Edits to a minibinder against a Prevotellaceae pyrophosphokinase

The target is 2-amino-4-hydroxy-6-hydroxymethyldihydropteridine pyrophosphokinase from Prevotellaceae.

Target sequence: MKKCFIGLGSNERTAAQLLAAQSDLRRSFPGIVFSRLVRTAPVGFDSPRMFYNQVACFTTPLTASQVRECLKKIERDHGRTPDDKARGIVKIDIDLLCYDGEVLKPQDWQRGDVREGVAELASS

Starting binder: RRRYNIHLIIYQDGDDLTPEGFRLRYEDGDPPVYVEADDLSALPEDDRRPVEAFEAEFREELA

The two are predicted to dock like this:
Amino acid sequence: MKKCFIGLGSNERTAAQLLAAQSDLRRSFPGIVFSRLVRTAPVGFDSPRMFYNQVACFTTPLTASQVRECLKKIERDHGRTPDDKARGIVKIDIDLLCYDGEVLKPQDWQRGDVREGVAELASS
Amino acid sequence: RRRYNIHLIIYQDGDDLTPEGFRLRYEDGDPPVYVEADDLSALPEDDRRPVEAFEAEFREELA
Repeated sequence: MKKCFIGLGSNERTAAQLLAAQSDLRRSFPGIVFSRLVRTAPVGFDSPRMFYNQVACFTTPLTASQVRECLKKIERDHGRTPDDKARGIVKIDIDLLCYDGEVLKPQDWQRGDVREGVAELASS
Repeated sequence: RRRYNIHLIIYQDGDDLTPEGFRLRYEDGDPPVYVEADDLSALPEDDRRPVEAFEAEFREELA
């Protein structure tokens, strides 16, 4: 069994699509656990970015490629269409951050909110 | 007039979302500096109004 950490993000003001994606993730990875959700806003500057961020972890017999394909399908089911991608719109973004101890997304892995989410899940 | 990100920490119980606290990520340093708070009175005075507005916006979006 391989331990995985994933990051969830949404660039919508409501959490609706992120919550719907969580339901799909629970079906695909029944033992998945989610960190607390973080909603962010810039003050004093303009910044395009995700409004919601969350970390989750689970174990799986799947390979990293199989996990990524499952995550991509869930992204597509929650409104990431080819048209949205061409326009730079990301309604739900789900990334495999760490697979069986191997960090796959080092820049994301070092973000403070990700590190705190990972620590929260590791202590549970 | 500092530049920063408000991080609203949200507890999730199913579909119920409840604010639990705040974290401010100041962008004027390298590395960025975090200040944590579990209520508004613990925040730096100059940051209280923007955080109040952000929390109120979130609660309206839940309604």

All structures and effects on binding described here are computational predictions, not measurements.

The first design is L8W/E57D. Binder L8 pairs its backbone with target R39, and E57 forms a salt bridge with target R13. The modelled interaction is essentially unchanged, so the starting binder remains the incumbent. W8 keeps the pairing and lies against R39, while D57 bridges both arginines, yet the added contacts bring no net gain.

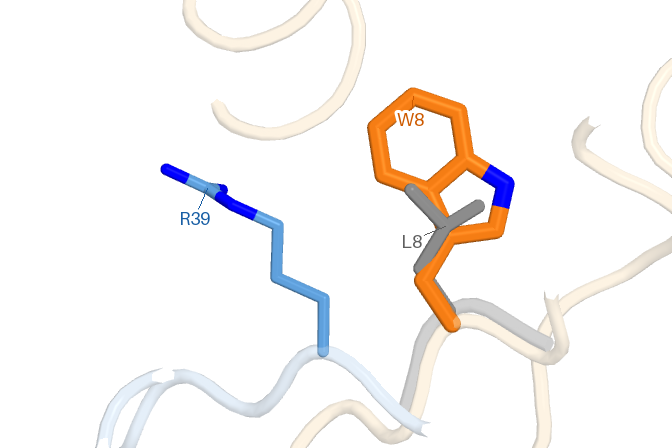
L8W beside target R39, with the old side chain gray, the new one orange and target residues blue. Here and below, any dashes link polar atoms that lie close in one sampled model; only those that persist from model to model count as bonds in the text.

In R3K/Y4M/E20P/E57L, binder R3 rests on target G44 and F45, Y4 pairs with target V43, and the glutamates bridge target R36 and R13, respectively. The modelled interaction gets much weaker, and the edits are dropped. No reliable pose emerges. Proline lacks a backbone NH and may disrupt the binder's second strand, but its effect cannot be separated from the others.

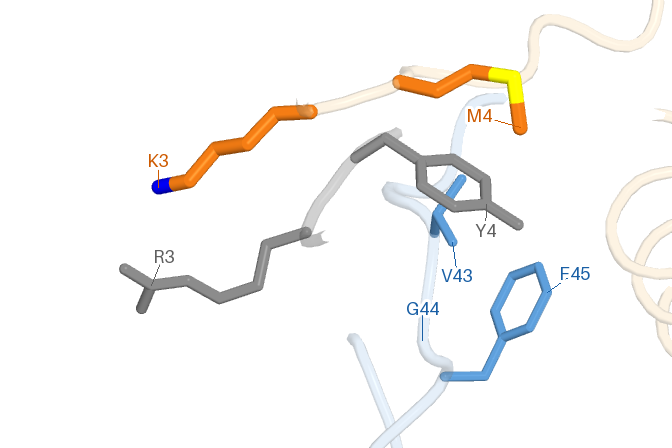
Y4M and R3K near target V43, G44 and F45.

P50A/L62A alters the binder's helix, where P50 touches target V43 and L62 makes no lasting contact. The modelled interaction holds level, and the incumbent stays. A50 only grazes V43, suggesting that this contact is dispensable.

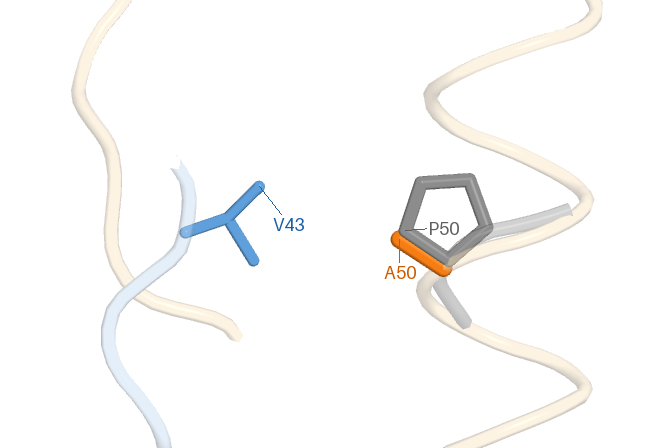
P50A near target V43.

Next is I9Y/E20A/E36D/F58Q. Binder I9 lies on target R36 and V38, E20 bridges R36, E36 sits near the like-charged target E116, and F58 covers target R39 and Y52. There is little change in the modelled interaction, and nothing is kept. Y9 adds a hydrogen bond to E116 and Q58 one to R39, while the E20 salt bridge goes. Gains and losses may cancel.

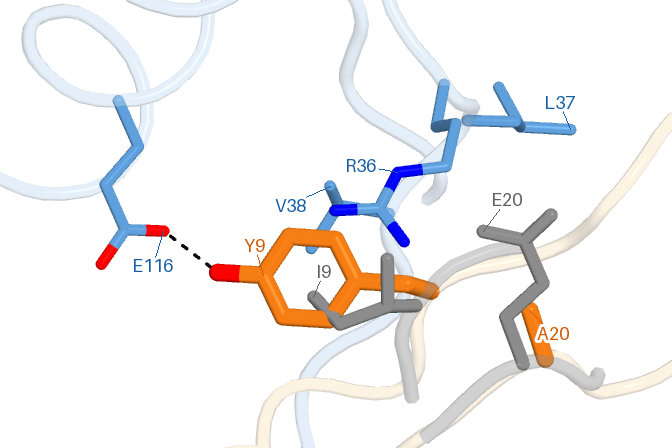
I9Y and E20A with target R36, L37, V38 and E116.

Y4N/E27T replaces the binder residues lying on target V43 and F45, respectively. The modelled interaction gets weaker, and the incumbent stands. N4 retains the backbone pairing and still touches V43, but T27 loses F45. Shorter side chains probably cover this hydrophobic patch less well.

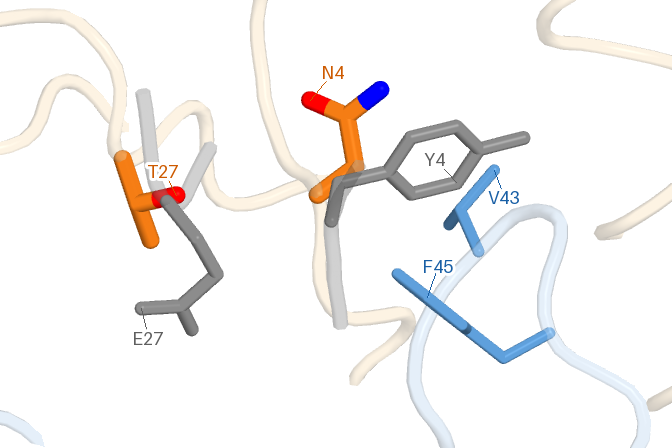
Y4N and E27T with target V43 and F45.

In Y11R/R23Q, binder Y11 has no steady partner, while R23 forms a salt bridge with target E116. The modelled interaction gets stronger, making this the incumbent. R11 also stays clear of the target, Q23 only brushes E116, and binder R25 takes over the salt bridge. Relief of crowding between arginines is plausible, but the R25 bridge also appeared with L8W/E57D without benefit, so contacts alone do not explain the gain.

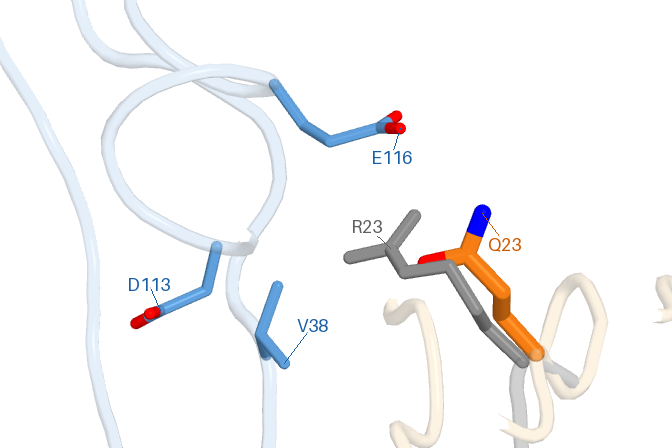
R23Q with target V38, D113 and E116.

R2K/R3K/Q12A/L17P follows. Binder R2 and R3 lie along the target's V43–F45 stretch, Q12 hydrogen-bonds to target Q22, and L17 rests on target L37. The modelled interaction becomes much weaker, and the design is set aside. The lysines preserve the arginines' contacts, but A12 loses the hydrogen bond and P17 leaves L37. Those losses, or a proline distorting the strand, are the likelier causes.

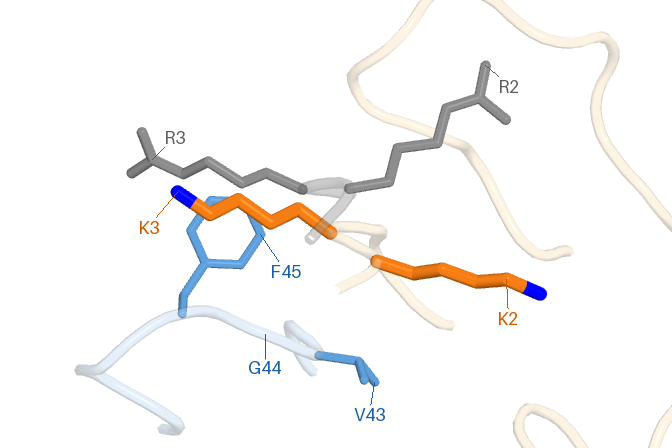
R3K and R2K beside target V43, G44 and F45.

With L8F/E27D, the residues replaced are binder L8, against target R39, and E27, against target F45. The modelled interaction weakens, so neither edit stays. F8 keeps leucine's contacts, whereas D27 falls short of F45. Since a larger tryptophan was tolerated at position 8 and T27 also lost F45, suspicion falls on shortening residue 27.

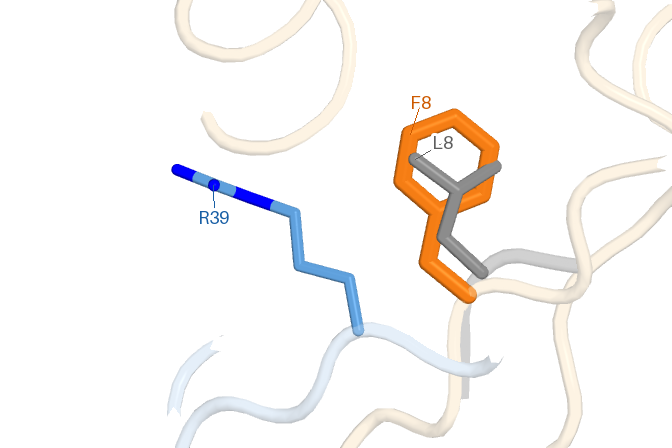
L8F beside target R39.

The next design is R2V/L17E/E57N/E61K. Binder R2 skims target V43 and G44, L17 covers target L37, and both glutamates bridge target R39 and contact R13. The modelled interaction is far weaker, leaving the incumbent in place. The complex cannot be placed with confidence. Removing both acids and adding a lysine near the target's arginines is probably unfavorable, as is putting a charge against L37.

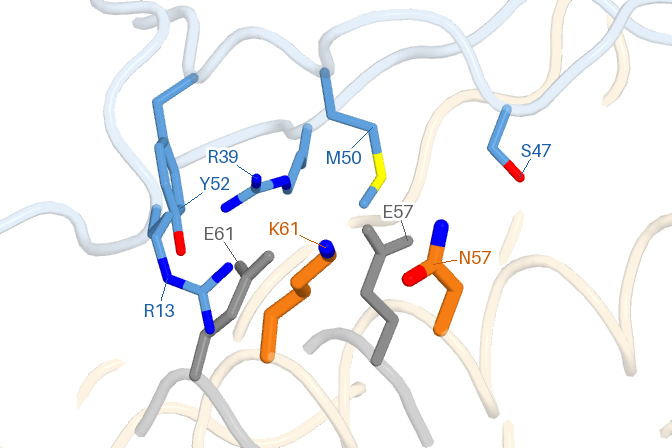
E61K and E57N with target R13, R39, M50 and Y52.

F54H changes a binder helix residue that lies across target R39, T40 and A41. This time the modelled interaction gets stronger, and the design becomes the incumbent. H54 keeps that packing and adds a hydrogen bond to R39, although binder E61 gives up its bridge to that arginine. The gain belongs to this lone edit, probably because imidazole offers both a flat ring and a polar nitrogen.

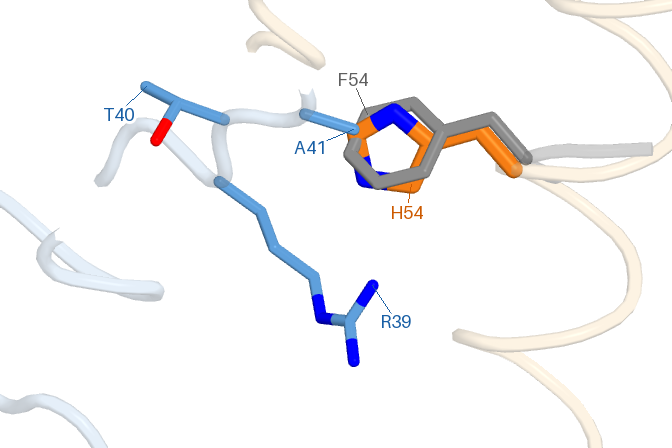
F54H against target R39, T40 and A41.

In E20K/F58Y, binder E20 bridges target R36 and F58 leans on target R39. The modelled interaction stays about the same, and the edits are not retained. Y58 packs as phenylalanine did, while K20 loses touch with the target. As with E20A, the R36 salt bridge appears expendable.

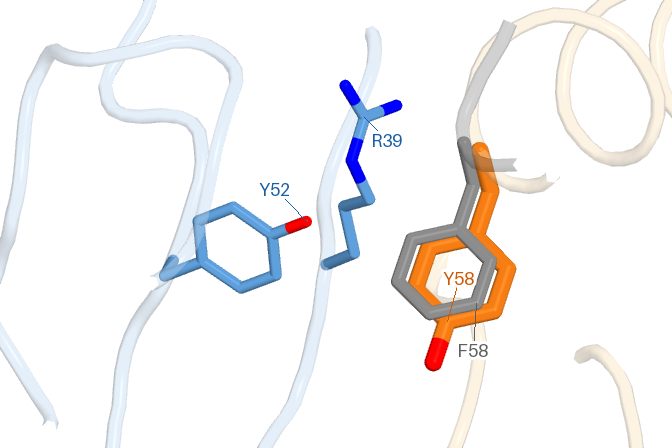
F58Y with target R39 and Y52.

R1M/E27M/Y34R/L62V replaces binder E27, which rests on target F45, along with residues that have no steady target contact. The modelled interaction strengthens, and all these edits pass into the incumbent. M1 reaches target G44, M27 lies on F45, and R34 forms a salt bridge with target E116. Binder H7 also gains a hydrogen bond to target T40, while V62 stays away from the interface. Methionine's long nonpolar chain should suit F45, and arginine complements E116, but the credit cannot be divided.

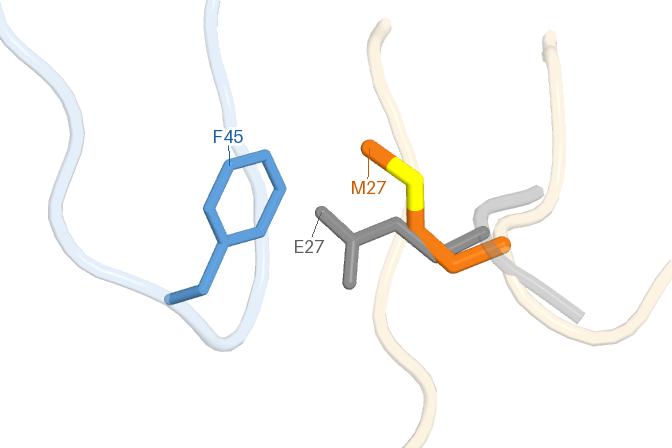
E27M beside target F45.

D46A changes a binder helix residue with no lasting target contact. The modelled interaction gets weaker, so aspartate stays. A46 touches no target residue either, yet binder L8, Q12 and Q23 lose their packing on target R39, L19 and E116, respectively. The effect seems indirect, perhaps through helix stability or overall charge.

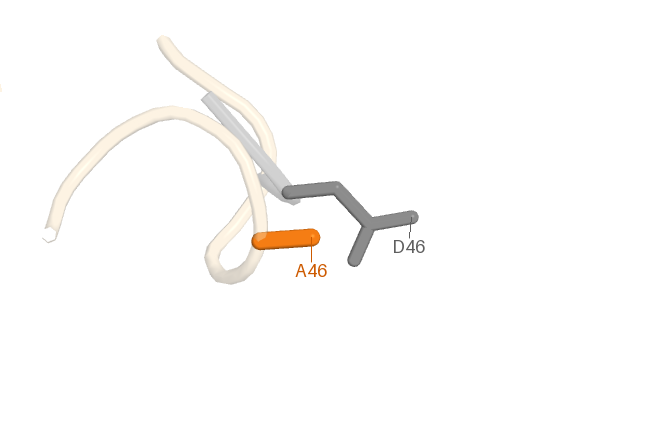
D46A, with no target residue close enough to be drawn.

In Y4F/P50K/H54F/F58R, binder Y4 pairs with target V43, P50 grazes it, and H54 and F58 press on target R39. The modelled interaction is much weaker, and the incumbent holds. F4 and K50 both contact V43, but F54 retains only target A41, and R58 hardly reaches R39. Undoing the histidine gain while placing like charge beside R39 probably contributes.

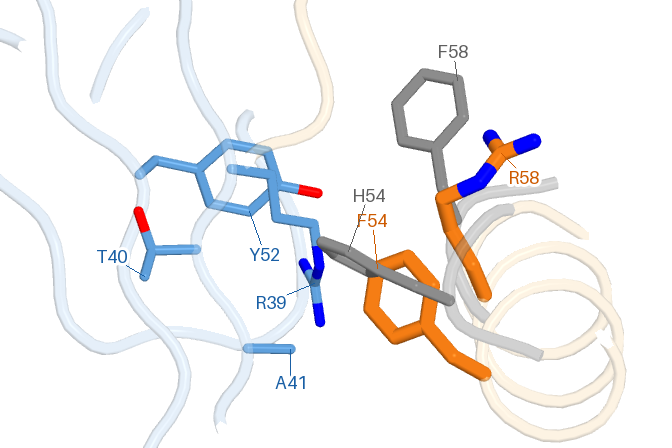
H54F and F58R with target R39, T40, A41 and Y52.

N5W/I10T/E57D/F58V involves binder N5 on target T40, I10 paired with and packed on target L37, and E57 and F58 against target R39. A far weaker modelled interaction results, and nothing carries forward. W5 spreads over the target from T40 to R49, but T10 trades packing on L37 for a backbone hydrogen bond, D57 loses the salt bridge, and binder H7 loses its bond to T40. V58 still touches R39. Since D57 was tolerated earlier, tryptophan's bulk or the lost hydrophobic packing may matter more.

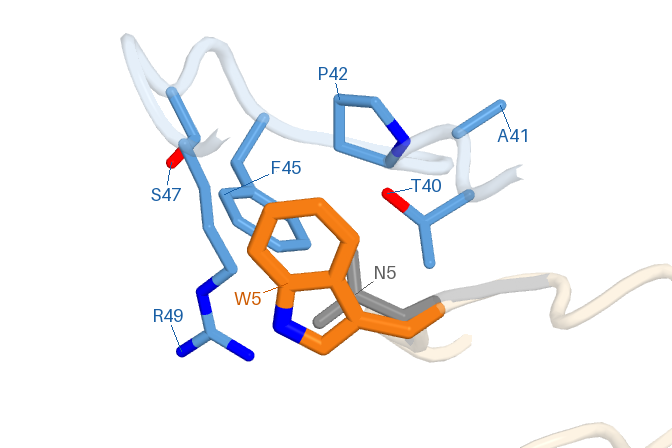
N5W with target T40, A41, P42, F45, S47 and R49.

In Y4W/D15Y/F58Q/E61Q, binder Y4 pairs with target V43, D15 skims target L19, F58 rests on target R39, and E61 bridges target R13. The modelled interaction gets much weaker, and the edits are discarded. No dependable pose is found, so the cause is uncertain. Q58 was tolerated before, which points toward the other edits, including the lost charge at 61.

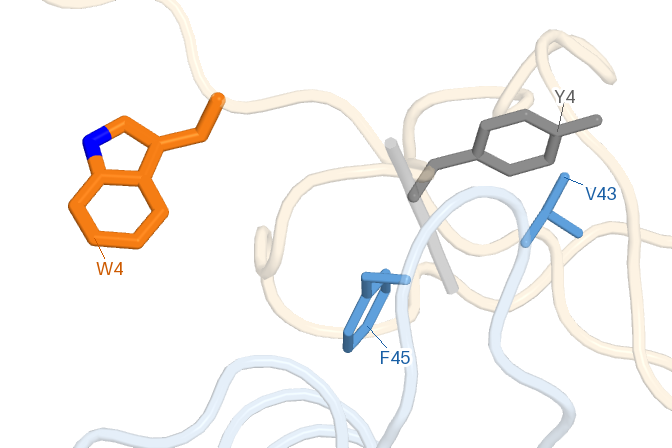
Y4W, laid onto the incumbent's pose, near target V43 and F45.

The best design overall carries R1M/Y11R/R23Q/E27M/Y34R/F54H/L62V. Its modelled interaction is much stronger than the starting binder's, and its interface is predicted with confidence.

Final binder: MRRYNIHLIIRQDGDDLTPEGFQLRYMDGDPPVRVEADDLSALPEDDRRPVEAHEAEFREEVA

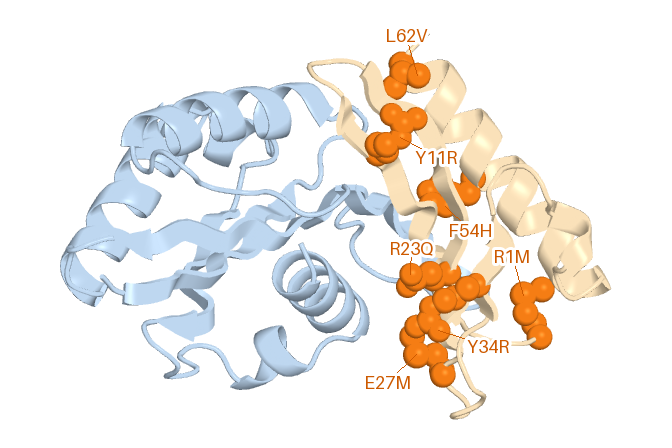
The final complex, with the target pale blue, the binder pale orange and side chains that differ from the start as orange spheres.

The predictions favor a binder strand whose positions 4, 6, 8 and 10 pair with the backbone of target V43, A41, R39 and L37. Around it, they favor nonpolar cover for L37 from binder I10, tyrosine at binder position 4 on V43, and a long side chain such as methionine at 27 on F45. Binder Q12 supplies a hydrogen bond to target Q22. Target R39 and R13 are best met by histidine at binder position 54, the clearest individual gain, and acids at 57 and 61. Arginines at binder positions 25 and 34 complement target E116, with glutamine at 23.

The predictions disfavor strand prolines, short residues at 27, positive charge facing R39 or R13, and alanine in place of binder D46, although only the last was tested alone. Binder R3, Y4 and L17 were replaced only in designs with weaker modelled interactions, so they are safest left alone. The salt bridge to target R36 looks optional, and added bulk or extra contacts do not by themselves improve predicted binding.